The target is a DUF305 domain-containing protein from Bosea.

Target sequence: MAFSLGTILTRITDGPVLAQHHGHAAPHAHGPKGGAAPPPATVQGPTAGPAPASATPPAPAGYDVFIRDMHVGMEKMMQDMHADPPSGDPDIDFLVMMVPHHWGAVEMARLVLRHGRDPLVREIAQTILAGQQTEMQGMRGRLDALRRGTDDYPSLSGNRGP

Starting minibinder: PLFSNEGLSPEERKEFVAYVKLRLFHAEQALAKFLAKRAANGDGDEDNLINIEALEKYIRPMREFLAKA

Structure prediction before any mutation:
Amino acid sequence: MAFSLGTILTRITDGPVLAQHHGHAAPHAHGPKGGAAPPPATVQGPTAGPAPASATPPAPAGYDVFIRDMHVGMEKMMQDMHADPPSGDPDIDFLVMMVPHHWGAVEMARLVLRHGRDPLVREIAQTILAGQQTEMQGMRGRLDALRRGTDDYPSLSGNRGP
Amino acid sequence: PLFSNEGLSPEERKEFVAYVKLRLFHAEQALAKFLAKRAANGDGDEDNLINIEALEKYIRPMREFLAKA
Repeated sequence: MAFSLGTILTRITDGPVLAQHHGHAAPHAHGPKGGAAPPPATVQGPTAGPAPASATPPAPAGYDVFIRDMHVGMEKMMQDMHADPPSGDPDIDFLVMMVPHHWGAVEMARLVLRHGRDPLVREIAQTILAGQQTEMQGMRGRLDALRRGTDDYPSLSGNRGP
Repeated sequence: PLFSNEGLSPEERKEFVAYVKLRLFHAEQALAKFLAKRAANGDGDEDNLINIEALEKYIRPMREFLAKA
């Protein structure tokens, strides 16, 4: 009997934090620490003395390296996603683009593990890094098999054929 | 536990075990690559050590689950 993707997806967690809090890494889970000051706090207005401006503390040591490397990784990801012309096979084209896309997420997670200090954000990054590294291995293996026109790579749901 | 058969029918448990085995296979391949890099180049590459640690933490519960299945 073929595997049921619905059954597998409802039973799998990427990690206890992600499954219990947001389902996935919530887009805005940076929450209380990262909240931007209201627009008036960014203007040199006399709302209050300098106290509201201190809501934006100095960047920690290494922040310039962190943000530069985040942008460099994003640029490389985009370059690699567009490096090959489309093959005309949507299964191949998906894998060709999704591998470098996953690499981009892994790079961002690694940078947060190198530079970040929040235990929950670090746990989220660790789950993303390991899970997407794992998925990249399977995607690379399947892509190689599709390019050879073979069905010799492991699959839960069978193979499409050459 | 991170991986659990709780609430699954016998057929669903079999499918889930097969899924965890396949995911573990790929995770171990990824880990082997980074371990080989460490054996060749030593412990000076912090990014490689981060990859290894994350994958080992990811793999451990899958191995524990499969050992009980």

Every structure here was computed, and every effect on binding reflects how a model judged the interface, with nothing measured.

## Step 1: Lys33 and Glu53

The first step changed binder Lys33 to Leu and Glu53 to Asn, and was predicted to be harmless. Lys33, in the first helix, had sat near the like charge of target Arg140, whereas leucine only grazed target Ile12 and Gln137. Position 53, in the second helix, brushed target Gln126 either way. Removing a possible repulsion brought no net gain, so the starting design remained the parent, the best design so far.

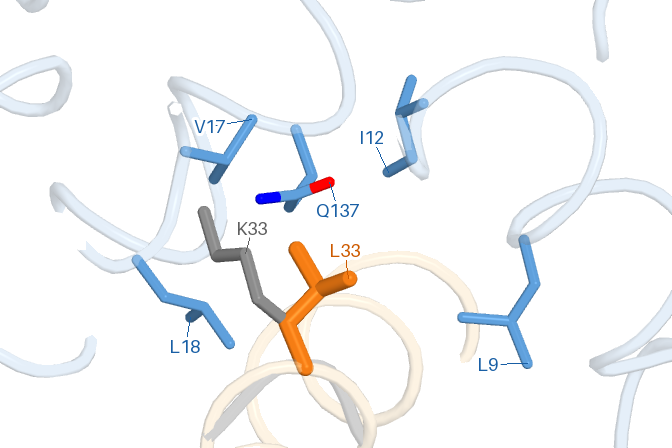
Lys33 to Leu, with the old side chain in gray, the new in orange, and target residues, including Ile12 and Gln137, in blue. The close-ups each come from a single predicted structure, whose polar contacts are dashed; only those that persist from model to model count as bonds in the text.

## Step 2: Ala27

Changing Ala27 to Ile in the binder's first helix was predicted to impair binding. Alanine had rested against target Thr134, and with isoleucine the binder could not be placed reliably. Perhaps a branched side chain needed more room than there was.

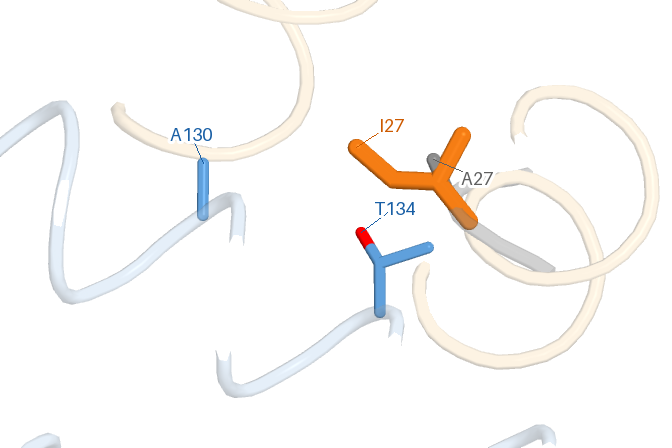
Ala27 to Ile, beside target Ala130 and Thr134.

## Step 3: Ala27 again

Ala27 to Glu was predicted to be harmful. The fit against target Thr134 again gave way to an uncertain pose. Since a greasy residue and a charged one fared alike, size was the likely problem, and alanine stayed.

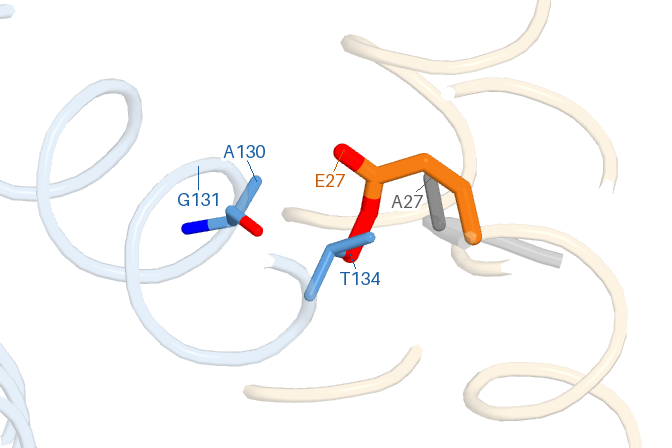
Ala27 to Glu, beside target Ala130, Gly131 and Thr134.

## Step 4: Tyr58

On the binder's second helix, Tyr58 to Leu was predicted to impair binding. The ring had lain across target Ala130, Gly131 and Thr134, and leucine left no dependable pose. Alanine and glycine make a shallow patch on a helix, which a broad ring probably covered better.

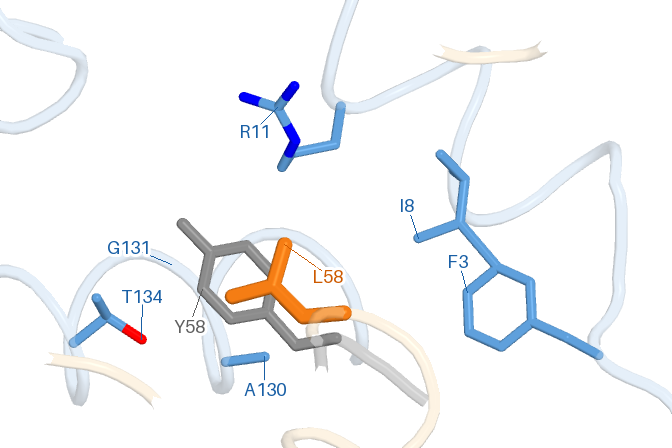
Tyr58 to Leu, with target residues including Ala130, Gly131 and Thr134.

## Step 5: Glu12, Phe34 and Tyr58

Together, Glu12 to Arg, Phe34 to Gln and Tyr58 to Asn were predicted to be harmful. In the parent, Glu12 had touched target Thr7, Phe34 target Gln133, and Tyr58 its shallow patch. The variant's placement was uncertain. Losing the ring at 58 may have been enough, though the three effects could not be separated.

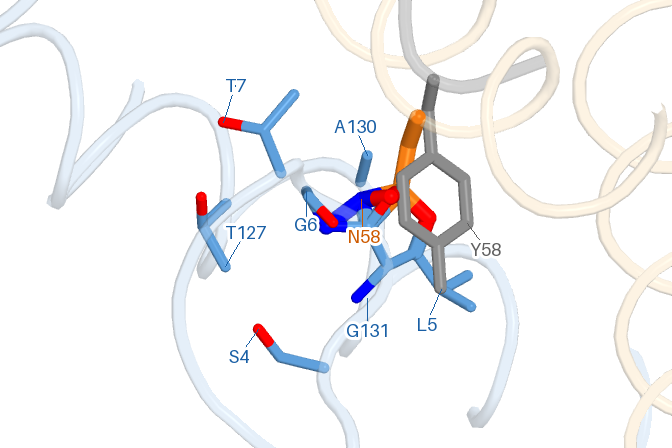
Tyr58 to Asn, with target residues including Thr127, Ala130 and Gly131.

## Step 6: Phe16

Phe16 to Arg, in the binder's first helix, was predicted to improve binding. Phenylalanine had leaned on target Arg11 and Ile12, while arginine found no lasting partner, so the contacts did not explain the gain. This variant became the parent.

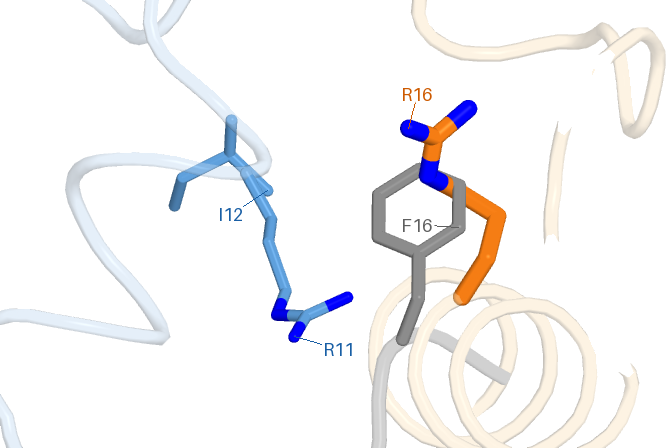
Phe16 to Arg, near target Arg11 and Ile12.

## Step 7: Ala27, Gln29 and Asn51

Next came Ala27 to Ser, Gln29 to Glu and Asn51 to Thr, a set predicted to be helpful. Ser27 stayed against target Thr134, consistent with a small residue fitting there, and Glu29 stayed against target Gln137. Asn51 had by now only skimmed target Arg110, Leu129 and Gln133, whereas threonine settled onto Gln133.

The pose moved, costing binder Leu22 its contacts with target Pro154 and Leu156. No single substitution could be credited, and all three were carried forward.

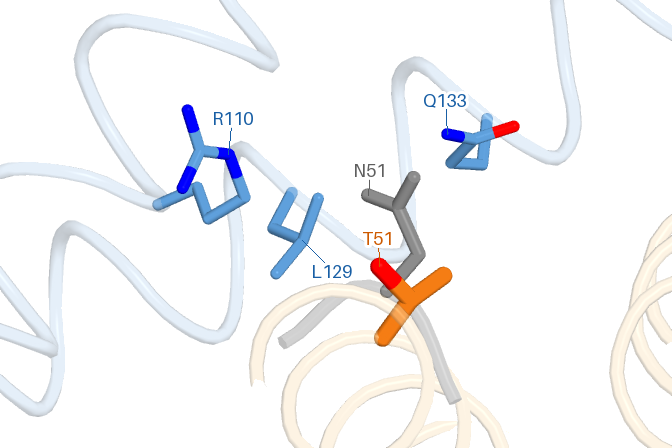
Asn51 to Thr, among target Arg110, Leu129 and Gln133.

## Step 8: Glu56

Glu56 to Gln was predicted to be neutral. Neither side chain at this second-helix position engaged the target steadily. In a shifted pose, binder Phe25 reached target Tyr153 and binder Glu29 hydrogen-bonded to target Gln137, but without net benefit, so the parent stood.

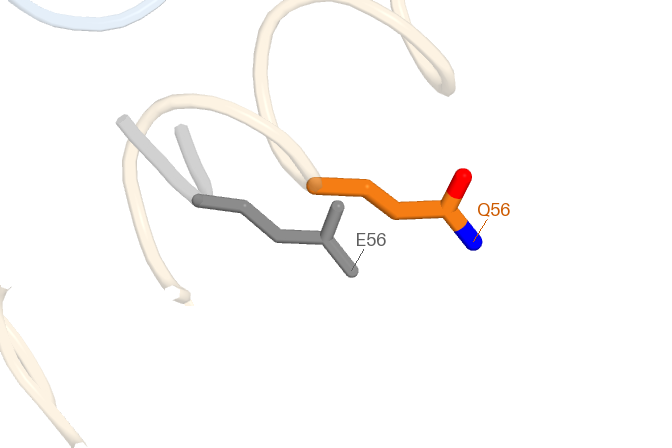
Glu56 to Gln, with no target residue near enough to draw.

## Step 9: Glu15

Replacing binder Glu15 with Val was predicted to impair binding severely. Neither residue held a steady target contact, although the pose changed and binder Thr51 left target Gln133. That hardly explained so large a loss. Valine is a poor helix former and may have unsettled the first helix.

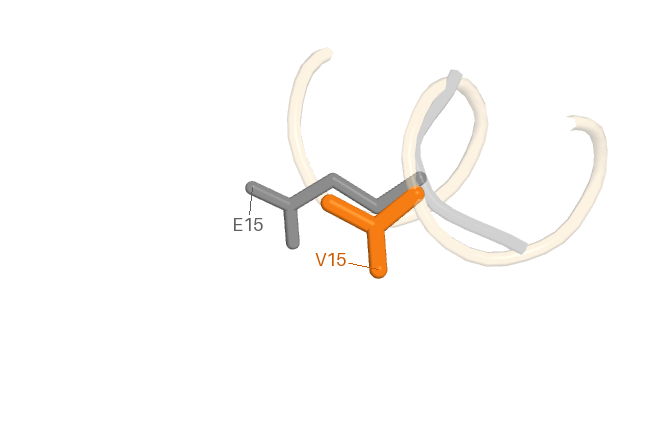
Glu15 to Val, with no target residue within drawing range.

## Step 10: Tyr19

Tyr19 to Phe, also in the first helix, was predicted to be harmless. The parent's tyrosine had no consistent partner, while phenylalanine met target Leu156 as the binder shifted. This hydrophobic contact brought no clear advantage, and the substitution was not kept.

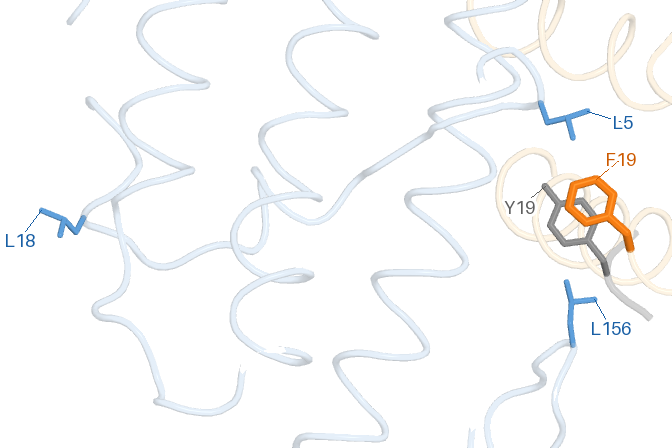
Tyr19 to Phe, near target Leu5, Leu18 and Leu156.

## Step 11: Phe34 and Leu55

The pair Phe34 to Ala and Leu55 to Val was predicted to be harmful. Alanine lost the ring's contact with target Gln133, while valine still reached target Ala130. As the pose moved, binder Thr51 also left Gln133, though binder Ser27 gained a hydrogen bond to target Thr134 and binder Ala54 met target Gln126. Uncovering Gln133 was one plausible cost, but neither substitution was tested alone.

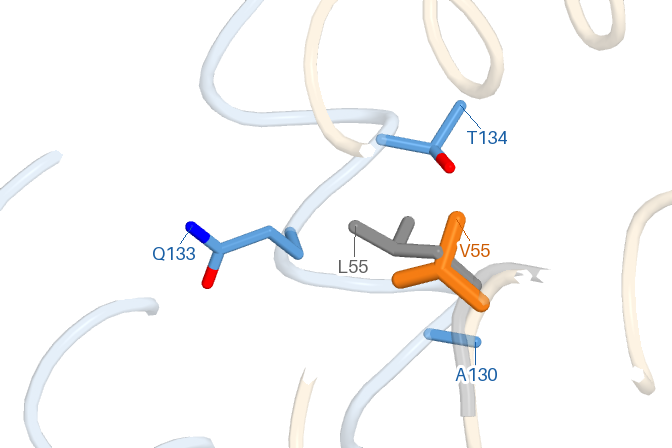
Leu55 to Val, beside target Ala130, Gln133 and Thr134.

## Step 12: Lys33 and Tyr58

Lys33 to Gln with Tyr58 to Trp was predicted to leave binding about unchanged. Glutamine removed the like charge near target Arg140 but made only glancing contacts. Tryptophan covered target Ala130 and Gly131 and hydrogen-bonded to Thr134, supporting the idea that this patch suited an aromatic ring. Elsewhere, binder Tyr19 and Leu22 shifted onto target Leu156, and binder Thr51 slipped off target Gln133. The parent was retained.

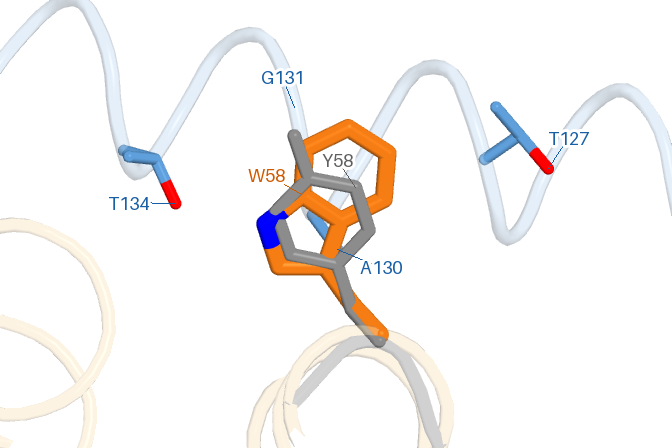
Tyr58 to Trp, beside target Thr127, Ala130, Gly131 and Thr134.

## Step 13: Ala18 and Asp47

Changing Ala18 to Ser and Asp47 to Glu was predicted to impair binding. Position 18 had no stable target contact either way. Asp47, in the second helix, had rested on target Arg110 and formed a salt bridge with Arg114. Glutamate lost both in a shifted pose and lay near the negative charge of target Glu107. Side-chain length may therefore have mattered, though serine could have contributed.

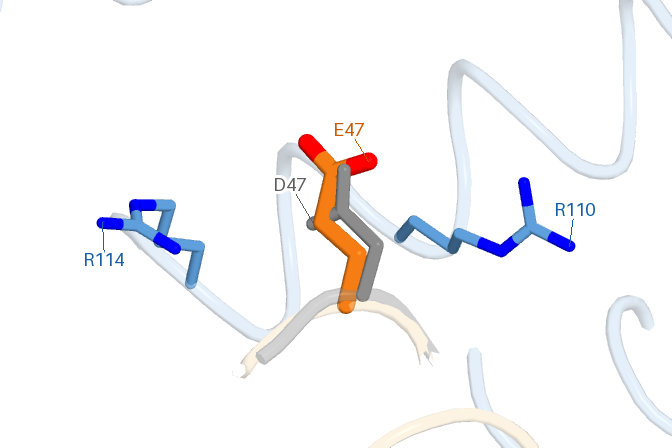
Asp47 to Glu, near target Arg110 and Arg114.

## Step 14: Thr51

Binder Thr51 to Leu was predicted to be very harmful. Threonine had sat on target Gln133, whereas leucine went to target Leu129, and the altered pose brought binder Lys57 against target Gln126. Two leucines would normally pair well, but the extra bulk may have pushed the second helix out of place.

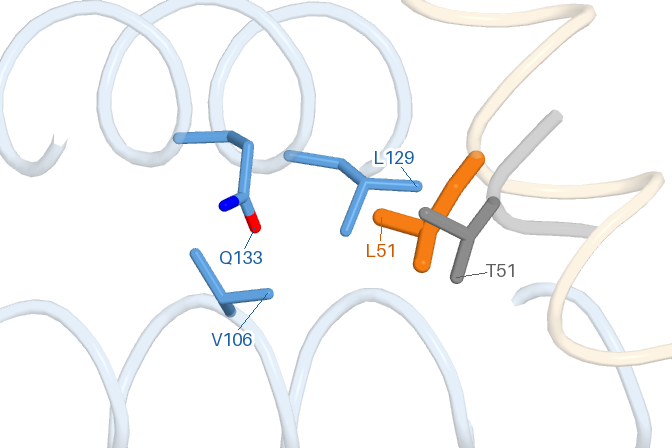
Thr51 to Leu, among target Val106, Leu129 and Gln133.

## Step 15: Tyr19 and Pro61

Tyr19 to Glu and Pro61 to Asp were together predicted to improve binding. Glu19 only grazed target Ser4 and Leu156, where tyrosine had lacked a steady contact, and position 61 had none before or after.

In the new pose, binder Leu22 regained target Pro154 and Leu156, Glu29 hydrogen-bonded to target Gln137, and Lys33 moved away from target Arg140. Binder Thr51 left target Gln133, and Lys57 lost its hydrogen bond to target Gln126. Removing a proline may have relaxed the second helix, but that was not isolated. Both substitutions entered the parent.

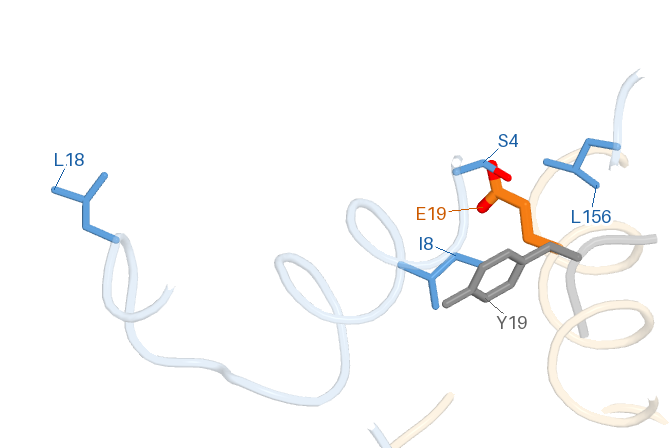
Tyr19 to Glu, near target Ser4, Ile8, Leu18 and Leu156.

## Step 16: Ala30, Lys33 and Lys57

The combination of Ala30 to Arg, Lys33 to Arg and Lys57 to Ile was predicted to impair binding sharply. Ala30 and Lys33 had both pressed against target Gln137, the lysine adding a hydrogen bond, while Lys57 scarcely reached target Gln126. No trustworthy pose remained. Crowding at position 30, or repulsion from target Arg140, could have been responsible.

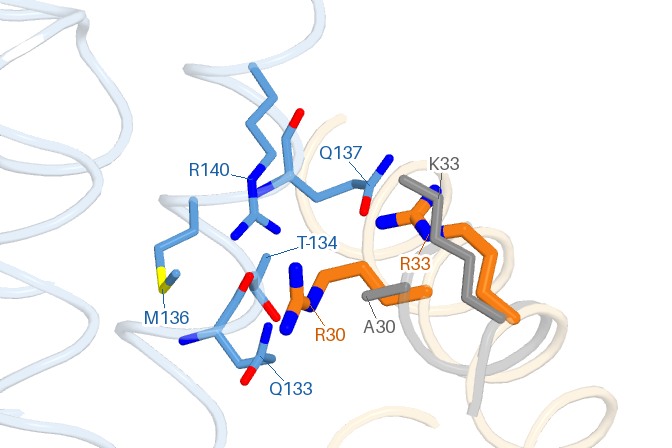
Ala30 to Arg and Lys33 to Arg, laid onto the parent's pose near target Gln133, Gln137 and Arg140.

## The resulting design

The best design came from step 15 and was predicted to bind far better than the start, with a confidently modelled interface. It carried Arg16, Glu19, Ser27, Glu29, Thr51 and Asp61.

Final sequence: PLFSNEGLSPEERKERVAEVKLRLFHSEEALAKFLAKRAANGDGDEDNLITIEALEKYIRDMREFLAKA

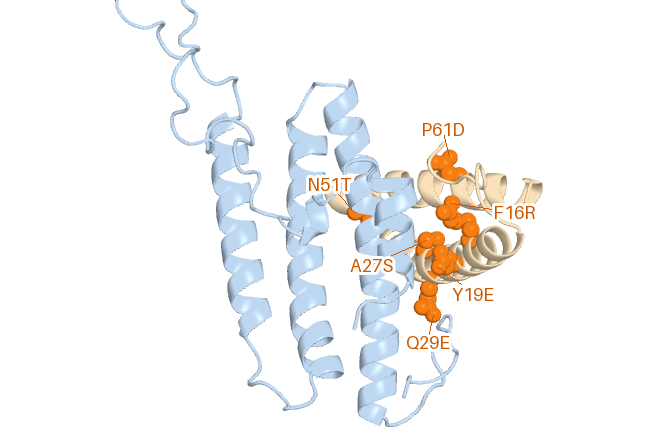
The final complex, with the target in pale blue, the binder in pale orange and the substituted side chains as orange spheres.

## What this target wanted

On the binder's first helix, the predictions favored a small residue at 27 against target Thr134. Around it, hydrophobic Leu22 and Phe25 covered the target loop from Tyr153 to Leu156, Arg23 paired with target Glu135, and His26 lay between the target's helix and that loop, although these four were never varied. Polar Glu29 and Lys33 and small Ala30 surrounded target Gln137, while Phe34 covered target Gln133.

On the second helix, they favored an aromatic ring at 58 over target Ala130 and Gly131, and a compact polar residue at 51, where threonine finally hydrogen-bonded to target Arg110. Acidic Glu46 and Asp47 paired with target Arg114, and Ile50 and Leu55 supplied hydrophobic packing.

The predictions argued against bulk at binder position 27, leucine at 51 or 58, and valine at 15. Less certainly, because the substitutions came in groups, they also discouraged enlarging Ala30, lengthening Asp47, or trimming Phe34 and Leu55.